Minibinder design against an Emticicia cupin protein

The target is a cupin domain-containing protein from Emticicia, or possibly one domain of it. The site is formed mainly by helices in its C-terminal portion and by neighboring loops, including one near the N-terminus.

Target sequence: MEKVALIRESVKTNKGKRTVIESEFAAGASIPLHYHRKFDKTFEVLEGEIRIWNGNEELVLKAGESATVKKDMVHTYQIGNSKVILKTTLEPGSLCFENAIKVMQGIHKDGEKGDLNTIENNNMVYMAIISKLTDSNFMGEAGATLETFLLSEEGKQVMYVQNELLEKYGEI

The starting binder has three helices and 81 residues: MKNFLADLIELIKYFIYMFFGVSEDESDLVKELLEEFRDLVDEYDDDDDDDFDIDDFFKLIRKFFKEFLRKLAKYRRKKKK

The two are predicted to dock like this:
Amino acid sequence: MEKVALIRESVKTNKGKRTVIESEFAAGASIPLHYHRKFDKTFEVLEGEIRIWNGNEELVLKAGESATVKKDMVHTYQIGNSKVILKTTLEPGSLCFENAIKVMQGIHKDGEKGDLNTIENNNMVYMAIISKLTDSNFMGEAGATLETFLLSEEGKQVMYVQNELLEKYGEI
Amino acid sequence: MKNFLADLIELIKYFIYMFFGVSEDESDLVKELLEEFRDLVDEYDDDDDDDFDIDDFFKLIRKFFKEFLRKLAKYRRKKKK
């Protein structure tokens, strides 16, 4: 999520039923093939156009259109030459996903102040943490690389650093 | 091999967009830097094709992020002029 992502509805206000996030996706943004184990994810395009591959189905969603990716379904998306404003709904909601949003916003905000040292030295650790918090299970070599990293010496820091990020930016 | 690199480049690109808030005018810089990284990894893989050393690969990724952050910061300072 390139710019401010807004949590419009939190598990804390709806007994865990959903998480609703409104966010802006920059032109050219994409994500590797992945799936979620714990929630369904509905994309609703508010502005722009997004291309989504969900299983064997390719969809192009324009403003006012939506599609749902069920848990365990392998999917990806690609943003073209223009930004997209997207409303993303998770059902059931995910406090971990909401915390990942807060962590990413915190890292981005600190980066605007010139404080990039932690991301520079912890890049794979942060990538692993955000993948875990968002329940993003990447396919292929992206997934294999993250799994192998978690077994490495550097990967041993993941739980400690995750706790620090959640204390700093997130909610318990 | 080519699918390995493509998957990894897409993962790195995803996190760059998430962590740093890439603006529209910065997307070409990001693309250029990712192409340089791809070339570097291709050179590494061609020279060491019998054994994949994942620890060396993690070092390349860290080195890339360090260089990327330096160039992005420089680019952003020039934009303010």

All structures, and all gains, losses and ties described here, are computational estimates rather than measurements. Each variant is built on and compared with the parent sequence, the best design up to that point. Changes always refer to the binder.

The first variant is p.Tyr14Ala + p.Phe58Tyr + p.Arg62Leu. Tyr14 lies against target Ile31, Pro32 and Phe138, Phe58 against target Met124, Thr148 and Phe149, and Arg62 forms a salt bridge with target Glu154. It ranks lower. Tyr58 gains a hydrogen bond to the target backbone, but Ala14 reaches only Ile31 and Leu62 cannot pair with Glu154. Either loss may be responsible.

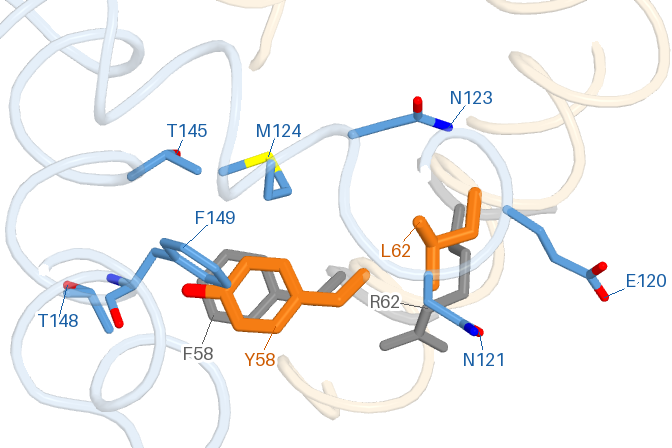
Changes p.Phe58Tyr + p.Arg62Leu near target Asn121, Met124 and Phe149, with old side chains gray, new ones orange and target residues blue. Dashes in these pictures mark polar contacts in a single prediction; only those that persist from model to model count as bonds in the text.

In p.Leu8Tyr + p.Tyr17Val + p.Gly21Tyr + p.Arg62Leu, the outgoing Leu8 touches target Thr145, Tyr17 covers target Ala26, Gly28 and Ala29, Gly21 grazes target His108, and Arg62 pairs with target Glu154. Predicted affinity is far lower. The binder cannot be placed reliably, so contacts offer no explanation.

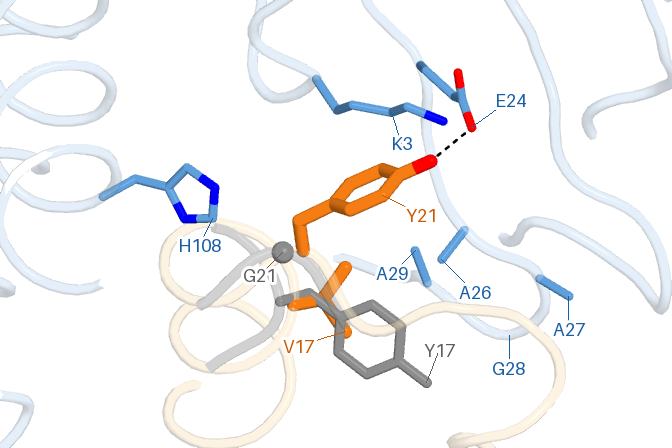
Changes p.Gly21Tyr + p.Tyr17Val near target Ala26, Ala29 and His108.

Variant p.Asp7Leu + p.Gly21His + p.Phe65Arg replaces Asp7, which hydrogen-bonds to the backbone of target Glu141, the loop glycine near target His108, and Phe65, which rests on target Asn123 and Met127. It scores below the parent sequence. His21 bonds to His108 and Arg65 to target Glu120 and Asn123, but these additions apparently fail to offset the lost Asp7 bond and reduced nonpolar packing.

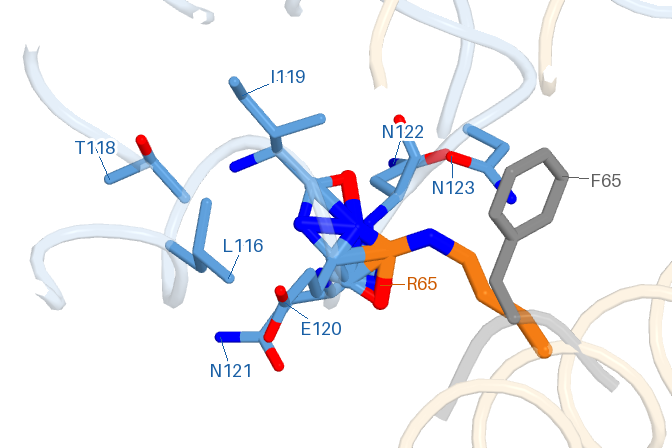
Change p.Phe65Arg near target Glu120, Asn121 and Asn123.

Next is p.Phe4Leu + p.Leu11Phe + p.Phe20Leu + p.Phe65Met. Phe4 touches target Glu141, Leu11 sits among target Pro32, Met127, Phe138, Ala142 and Leu146, Phe20 meets target Ile119, and Phe65 meets target Asn123 and Met127. By the model, this variant is less likely to bind. Most partners remain, although Met65 misses Met127 and binder Phe58 leaves target Met124. Phe11 may crowd its pocket, but the contacts do not establish this.

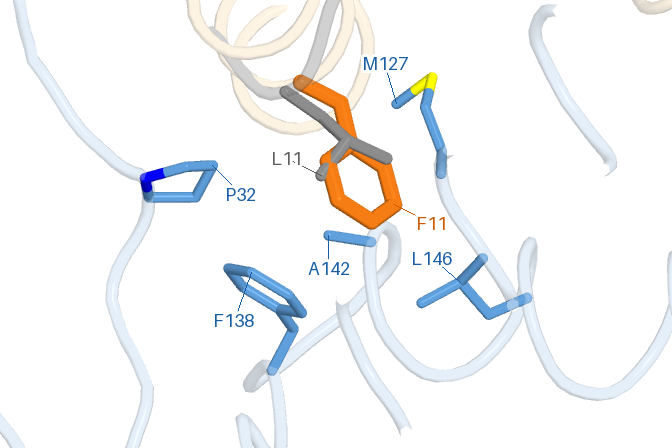
Change p.Leu11Phe among target Pro32, Met127, Phe138, Ala142 and Leu146.

Variant p.Tyr17Arg + p.Gly21Ala + p.Arg62Pro alters the tyrosine on the target's Ala26 to Ala29 loop, the glycine near target His108, and the arginine paired with target Glu154. Predicted affinity is lower. Arg17 keeps only Ala29, and Ala21 hardly touches the target. Proline is a plausible cause, since it removes the salt bridge and, lacking a backbone NH, may distort helix 3.

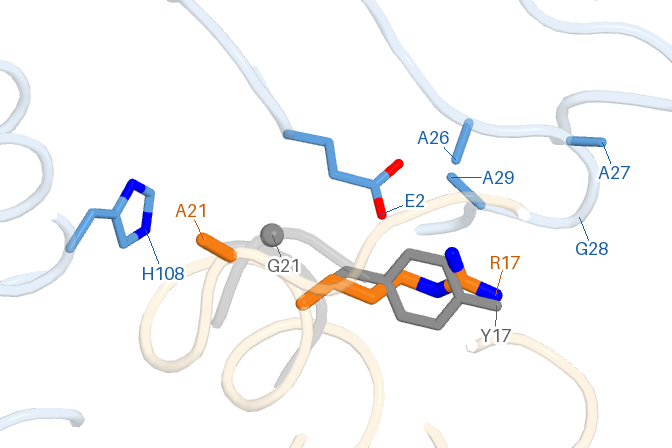
Changes p.Tyr17Arg + p.Gly21Ala near target Ala26, Ala29 and His108.

With p.Phe15Leu + p.Arg62Gln, the residues replaced are Phe15, which lies on target Met127 and Ile130, and again the partner of target Glu154. The variant ranks below the parent sequence. Leu15 touches target Asn123 and Met127 but misses Ile130, while Gln62 bonds to the backbone of target Asn121. Losing the ring, the charge or both probably explains the drop.

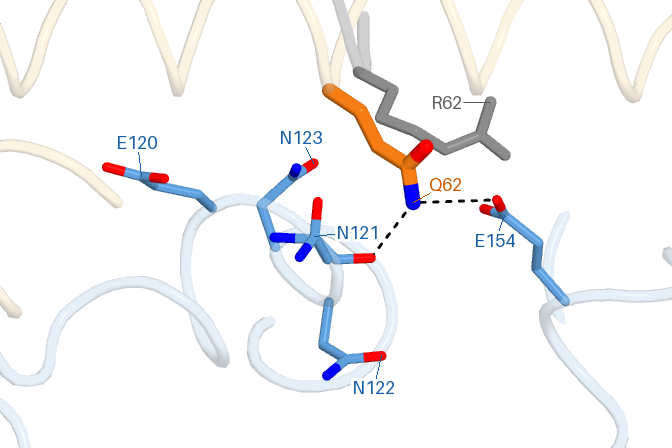
Change p.Arg62Gln near target Asn121 and Glu154.

Variant p.Phe4Arg + p.Phe15Trp + p.Tyr17Asn exchanges the aromatic residues that contact target Glu141, target Met127 and Ile130, and the target's Ala26 to Ala29 loop, respectively. It scores far lower. Arg4 forms a salt bridge with Glu141, and Trp15 extends to target Phe138. However, binder Tyr14 loses Phe138 and target Pro32, binder Leu11 loses Met127, and Asn17 scarcely reaches the loop. The bulky indole may be displacing its neighbors.

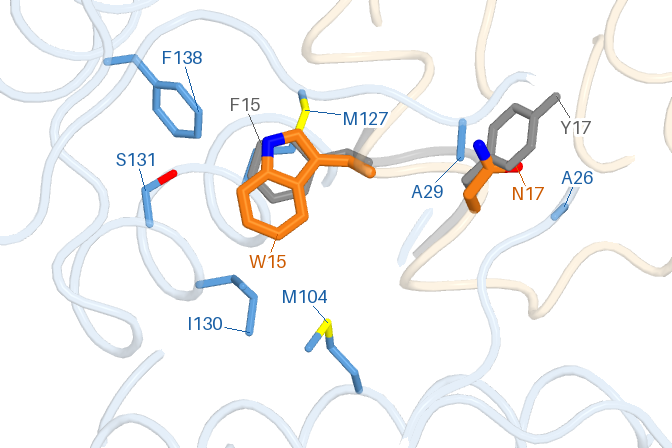
Changes p.Phe15Trp + p.Tyr17Asn near target Ala29, Met127, Ile130 and Phe138.

In p.Tyr17His + p.Glu24Asp + p.Ile54Met, Tyr17 starts on the same target loop, Glu24 in helix 2 only brushes target Ala27 and Asn81, and Ile54 touches target Thr148. This variant ranks higher and becomes the parent sequence. His17 keeps only Ala29, so broad coverage of the loop from this position seems unnecessary, and Met54 stays on Thr148. Asp24 hydrogen-bonds to the backbones of target Ala27 and Lys83, and binder Ser27 also engages Ala27. The shorter acid may fit these loops better, though its effect is not isolated.

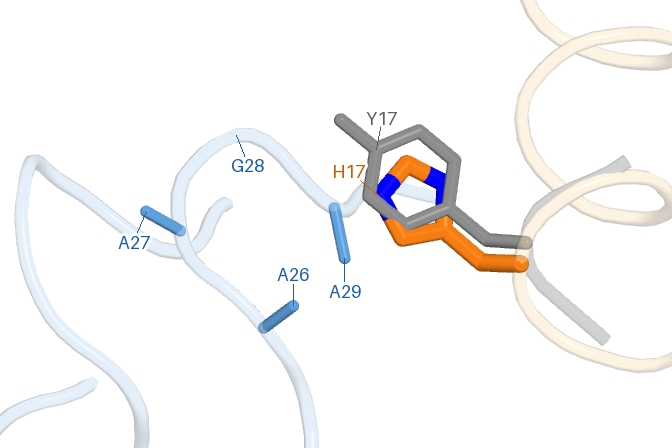
Change p.Tyr17His beside target Ala26 to Ala29.

Variant p.Tyr14Trp + p.Phe15Tyr changes adjacent residues of helix 1. Tyr14 now rests on target Ile31 and Phe138, and Phe15 on target Met127 and Ile130. Predicted affinity is higher, and both changes carry forward. Trp14 keeps its partners and adds Ile130 and target Ser131. Tyr15 lies along target Tyr126 and Met127 and hydrogen-bonds to target Asn123. Position 14 seems to have room for a larger ring, while position 15 offers a hydroxyl a polar partner.

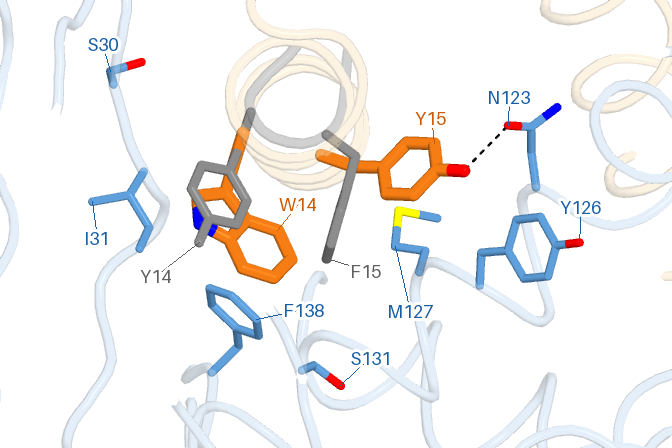
Changes p.Tyr14Trp + p.Phe15Tyr near target Ile31, Asn123, Tyr126, Ser131 and Phe138.

Next comes p.Ile12Leu + p.Met18Leu + p.Glu67Lys + p.Leu69Lys. Ile12 grazes target Met127, Met18 touches target Phe25 and Met104, Glu67 has no stable partner, and Leu69 meets target Ile119 and Glu120. The variant scores above the parent sequence and replaces it. Leu12 settles onto Met127, Leu18 retains Met104, Lys69 bonds to the Ile119 backbone, and Lys67 stays unengaged. Binder Tyr15 also reaches target Ile130. Closer packing and a polar side chain beside the target loop may both contribute.

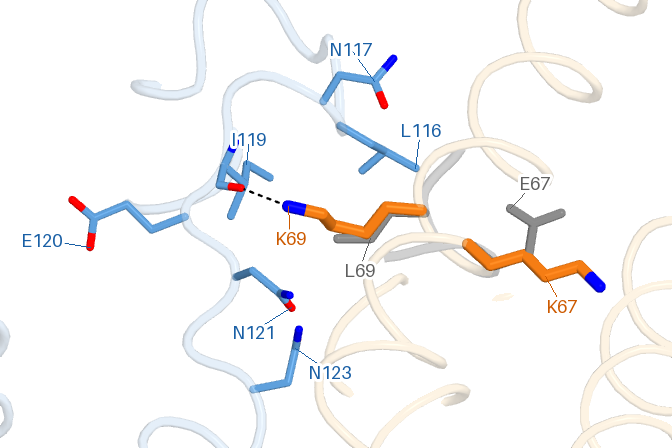
Changes p.Leu69Lys + p.Glu67Lys, shown with target Leu116, Ile119 and Glu120.

Variant p.Lys13Gly + p.Met54Gln removes a lysine bonded to the backbone of target Gly28 and a methionine resting on target Thr148. It is less likely to bind, by the model. Gly13 has no lasting contact, and Gln54 barely reaches Thr148. Glycine may destabilize helix 1, and polar glutamine may suit the threonine's methyl group less well.

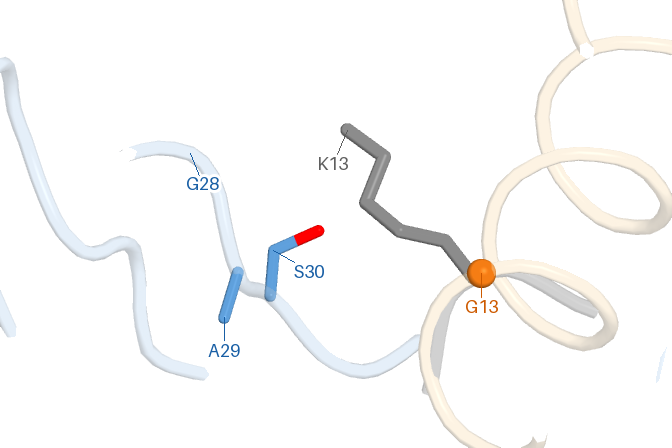
Change p.Lys13Gly beside target Gly28, Ala29 and Ser30.

In p.Phe4Leu + p.Tyr44Lys, Phe4 leans on target Glu141, while Tyr44 has no consistent target contact. The ranking is essentially unchanged, and the parent sequence stays. Leu4 still touches Glu141 and Lys44 remains unengaged, suggesting that position 4 needs no ring.

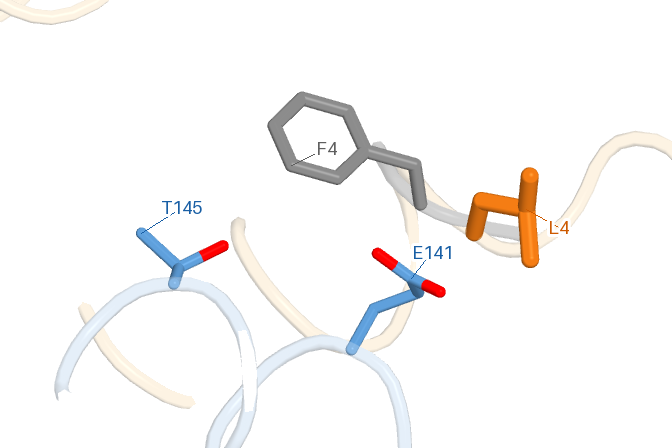
Change p.Phe4Leu near target Glu141 and Thr145.

Variant p.Tyr15Leu + p.Leu18Phe + p.Met54Ser + p.Asp55Ala replaces Tyr15, which spans target Asn123, Tyr126, Met127 and Ile130, Leu18 on target Met104, Met54 on target Thr148, and Asp55, which skims target Ser152. Predicted affinity is much lower. Leu15 touches Met127 and target Ile119 but cannot bond to Asn123, Phe18 leaves Met104, and Ser54 and Ala55 lose contact. These losses probably accumulate, and leucine at position 15 again accompanies a decline.

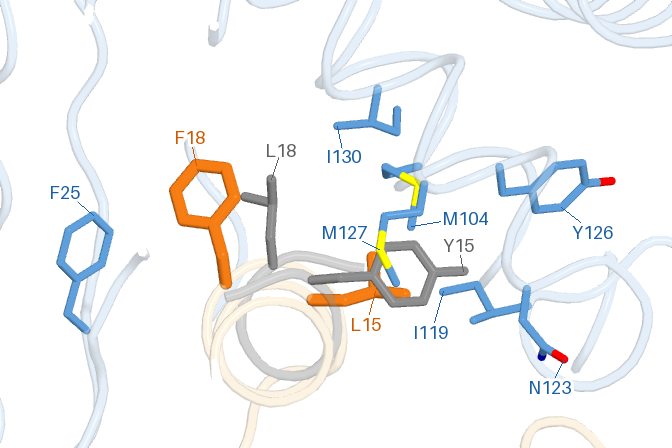
Changes p.Tyr15Leu + p.Leu18Phe near target Met104, Asn123, Tyr126 and Met127.

For p.His17Ile + p.Phe20Val + p.Phe65Leu + p.Arg77Ile, the old residues touch target Ala29, Leu116, Asn123 and, faintly, Asn117, respectively. The variant ranks far lower, with no dependable model of the complex. It loses rings and gains beta-branched residues, which favor helices less than leucine does, but the cause is unresolved.

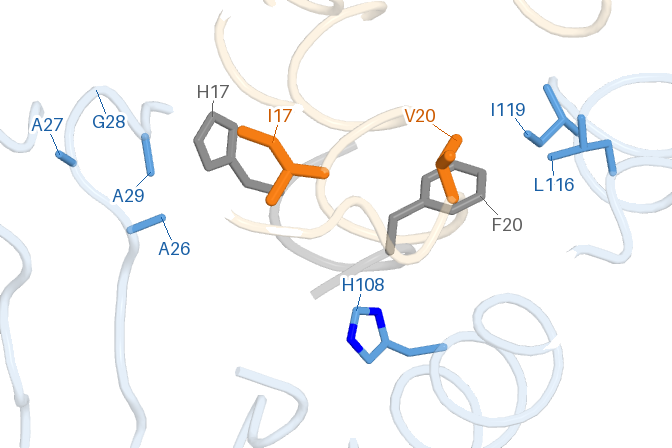
Changes p.His17Ile + p.Phe20Val near target Ala29, Leu116 and Ile119.

Variant p.Phe19Met + p.Asp42Met changes Phe19, which sits among target Met104, Ile107, His108, Ile119 and Tyr126, and Asp42, which has no stable partner. It scores about level with the parent sequence and is not kept. Met19 retains Met104, Ile107 and Tyr126 and adds target Ile130, while Met42 stays unengaged. A flexible nonpolar chain appears able to replace the ring in this pocket.

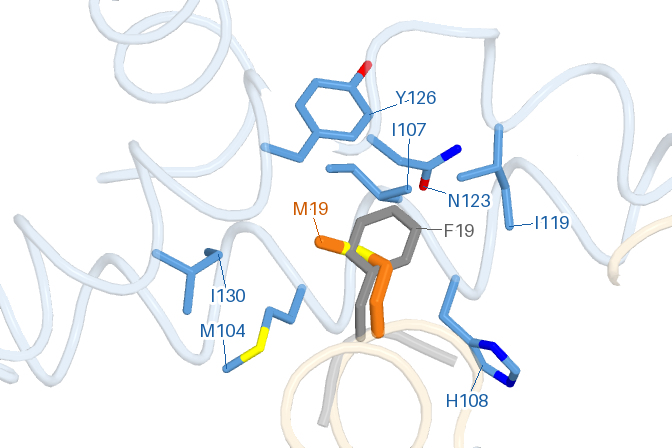
Change p.Phe19Met among target Met104, Ile107, Tyr126 and Ile130.

In p.Lys13Arg + p.Arg62Lys, Lys13 initially bonds to the backbone of target Gly28, and Arg62 pairs with target Glu154. Predicted affinity is similar, so the parent sequence stays. Lys62 preserves the salt bridge, suggesting that either positive residue serves. Arg13 loses the Gly28 bond, so that bond alone is unlikely to explain the earlier decline with Gly13.

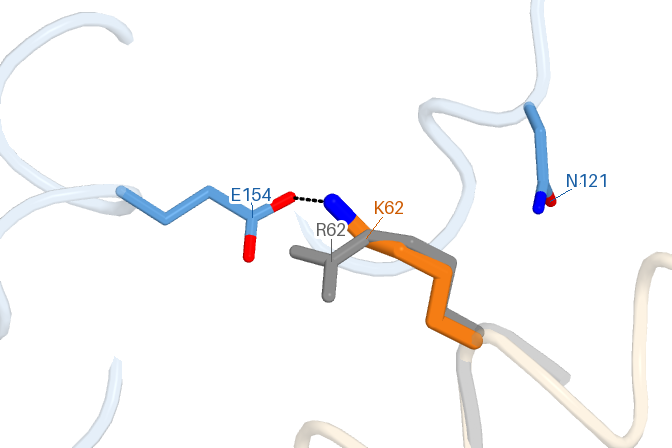
Change p.Arg62Lys near target Asn121 and Glu154.

Variant p.Lys2Arg + p.Ser23Thr + p.Lys80Ala replaces two lysines without lasting target contacts and a loop serine that grazes target Ala26. It ranks about the same and is not adopted. Thr23 likewise only brushes Ala26, and Arg2 and Ala80 remain unengaged, consistent with peripheral positions.

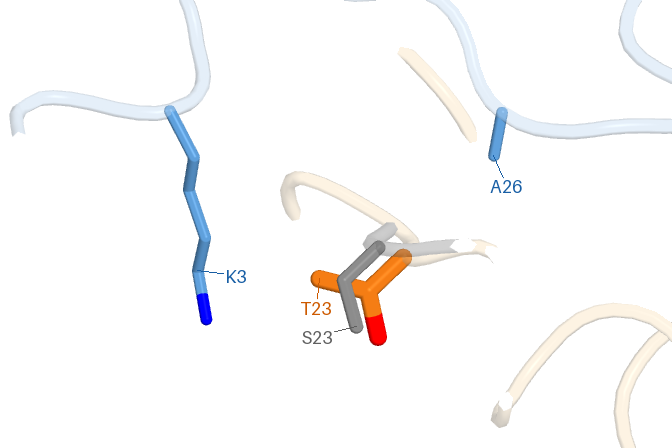
Change p.Ser23Thr near target Lys3 and Ala26.

The best design overall carries p.Ile12Leu + p.Tyr14Trp + p.Phe15Tyr + p.Tyr17His + p.Met18Leu + p.Glu24Asp + p.Ile54Met + p.Glu67Lys + p.Leu69Lys. It ranks far above the starting binder, and its interface is predicted with confidence.

Final sequence: MKNFLADLIELLKWYIHLFFGVSDDESDLVKELLEEFRDLVDEYDDDDDDDFDMDDFFKLIRKFFKKFKRKLAKYRRKKKK

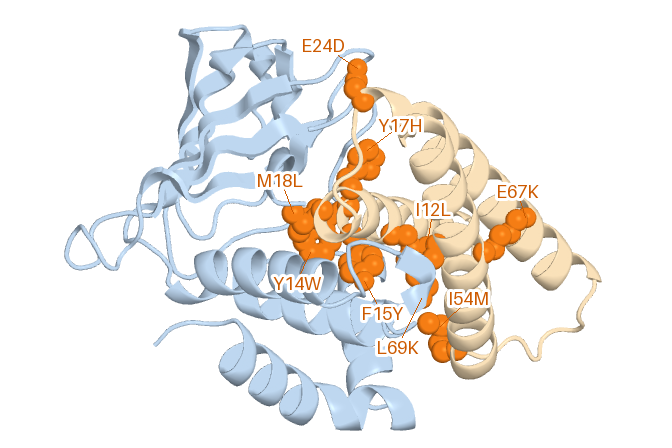
The final complex, with the target pale blue, the binder pale orange and side chains that differ from the start as orange spheres.

The predictions favor a binder whose first helix covers the target's nonpolar patch around Ile31, Met104, Met127, Ile130 and Phe138. On the binder, that means leucines at 11, 12 and 18, tryptophan at 14, tyrosine at 15 reaching target Asn123, and phenylalanine or methionine at 19. Helix 3 adds nonpolar side chains at 54, 58 and 61 against target Met124, Thr148 and Phe149. Around this core, the favored design uses Asp7, Asp24 and Lys69 to bond to the target backbone, and arginine or lysine at 62 to pair with target Glu154.

The predictions argue against alanine at 14, leucine or tryptophan at 15, an uncharged residue at 62, a polar one at 54, replacing Phe65, and glycine or proline within the contacting helices. These changes all come in combinations, so each warning is provisional.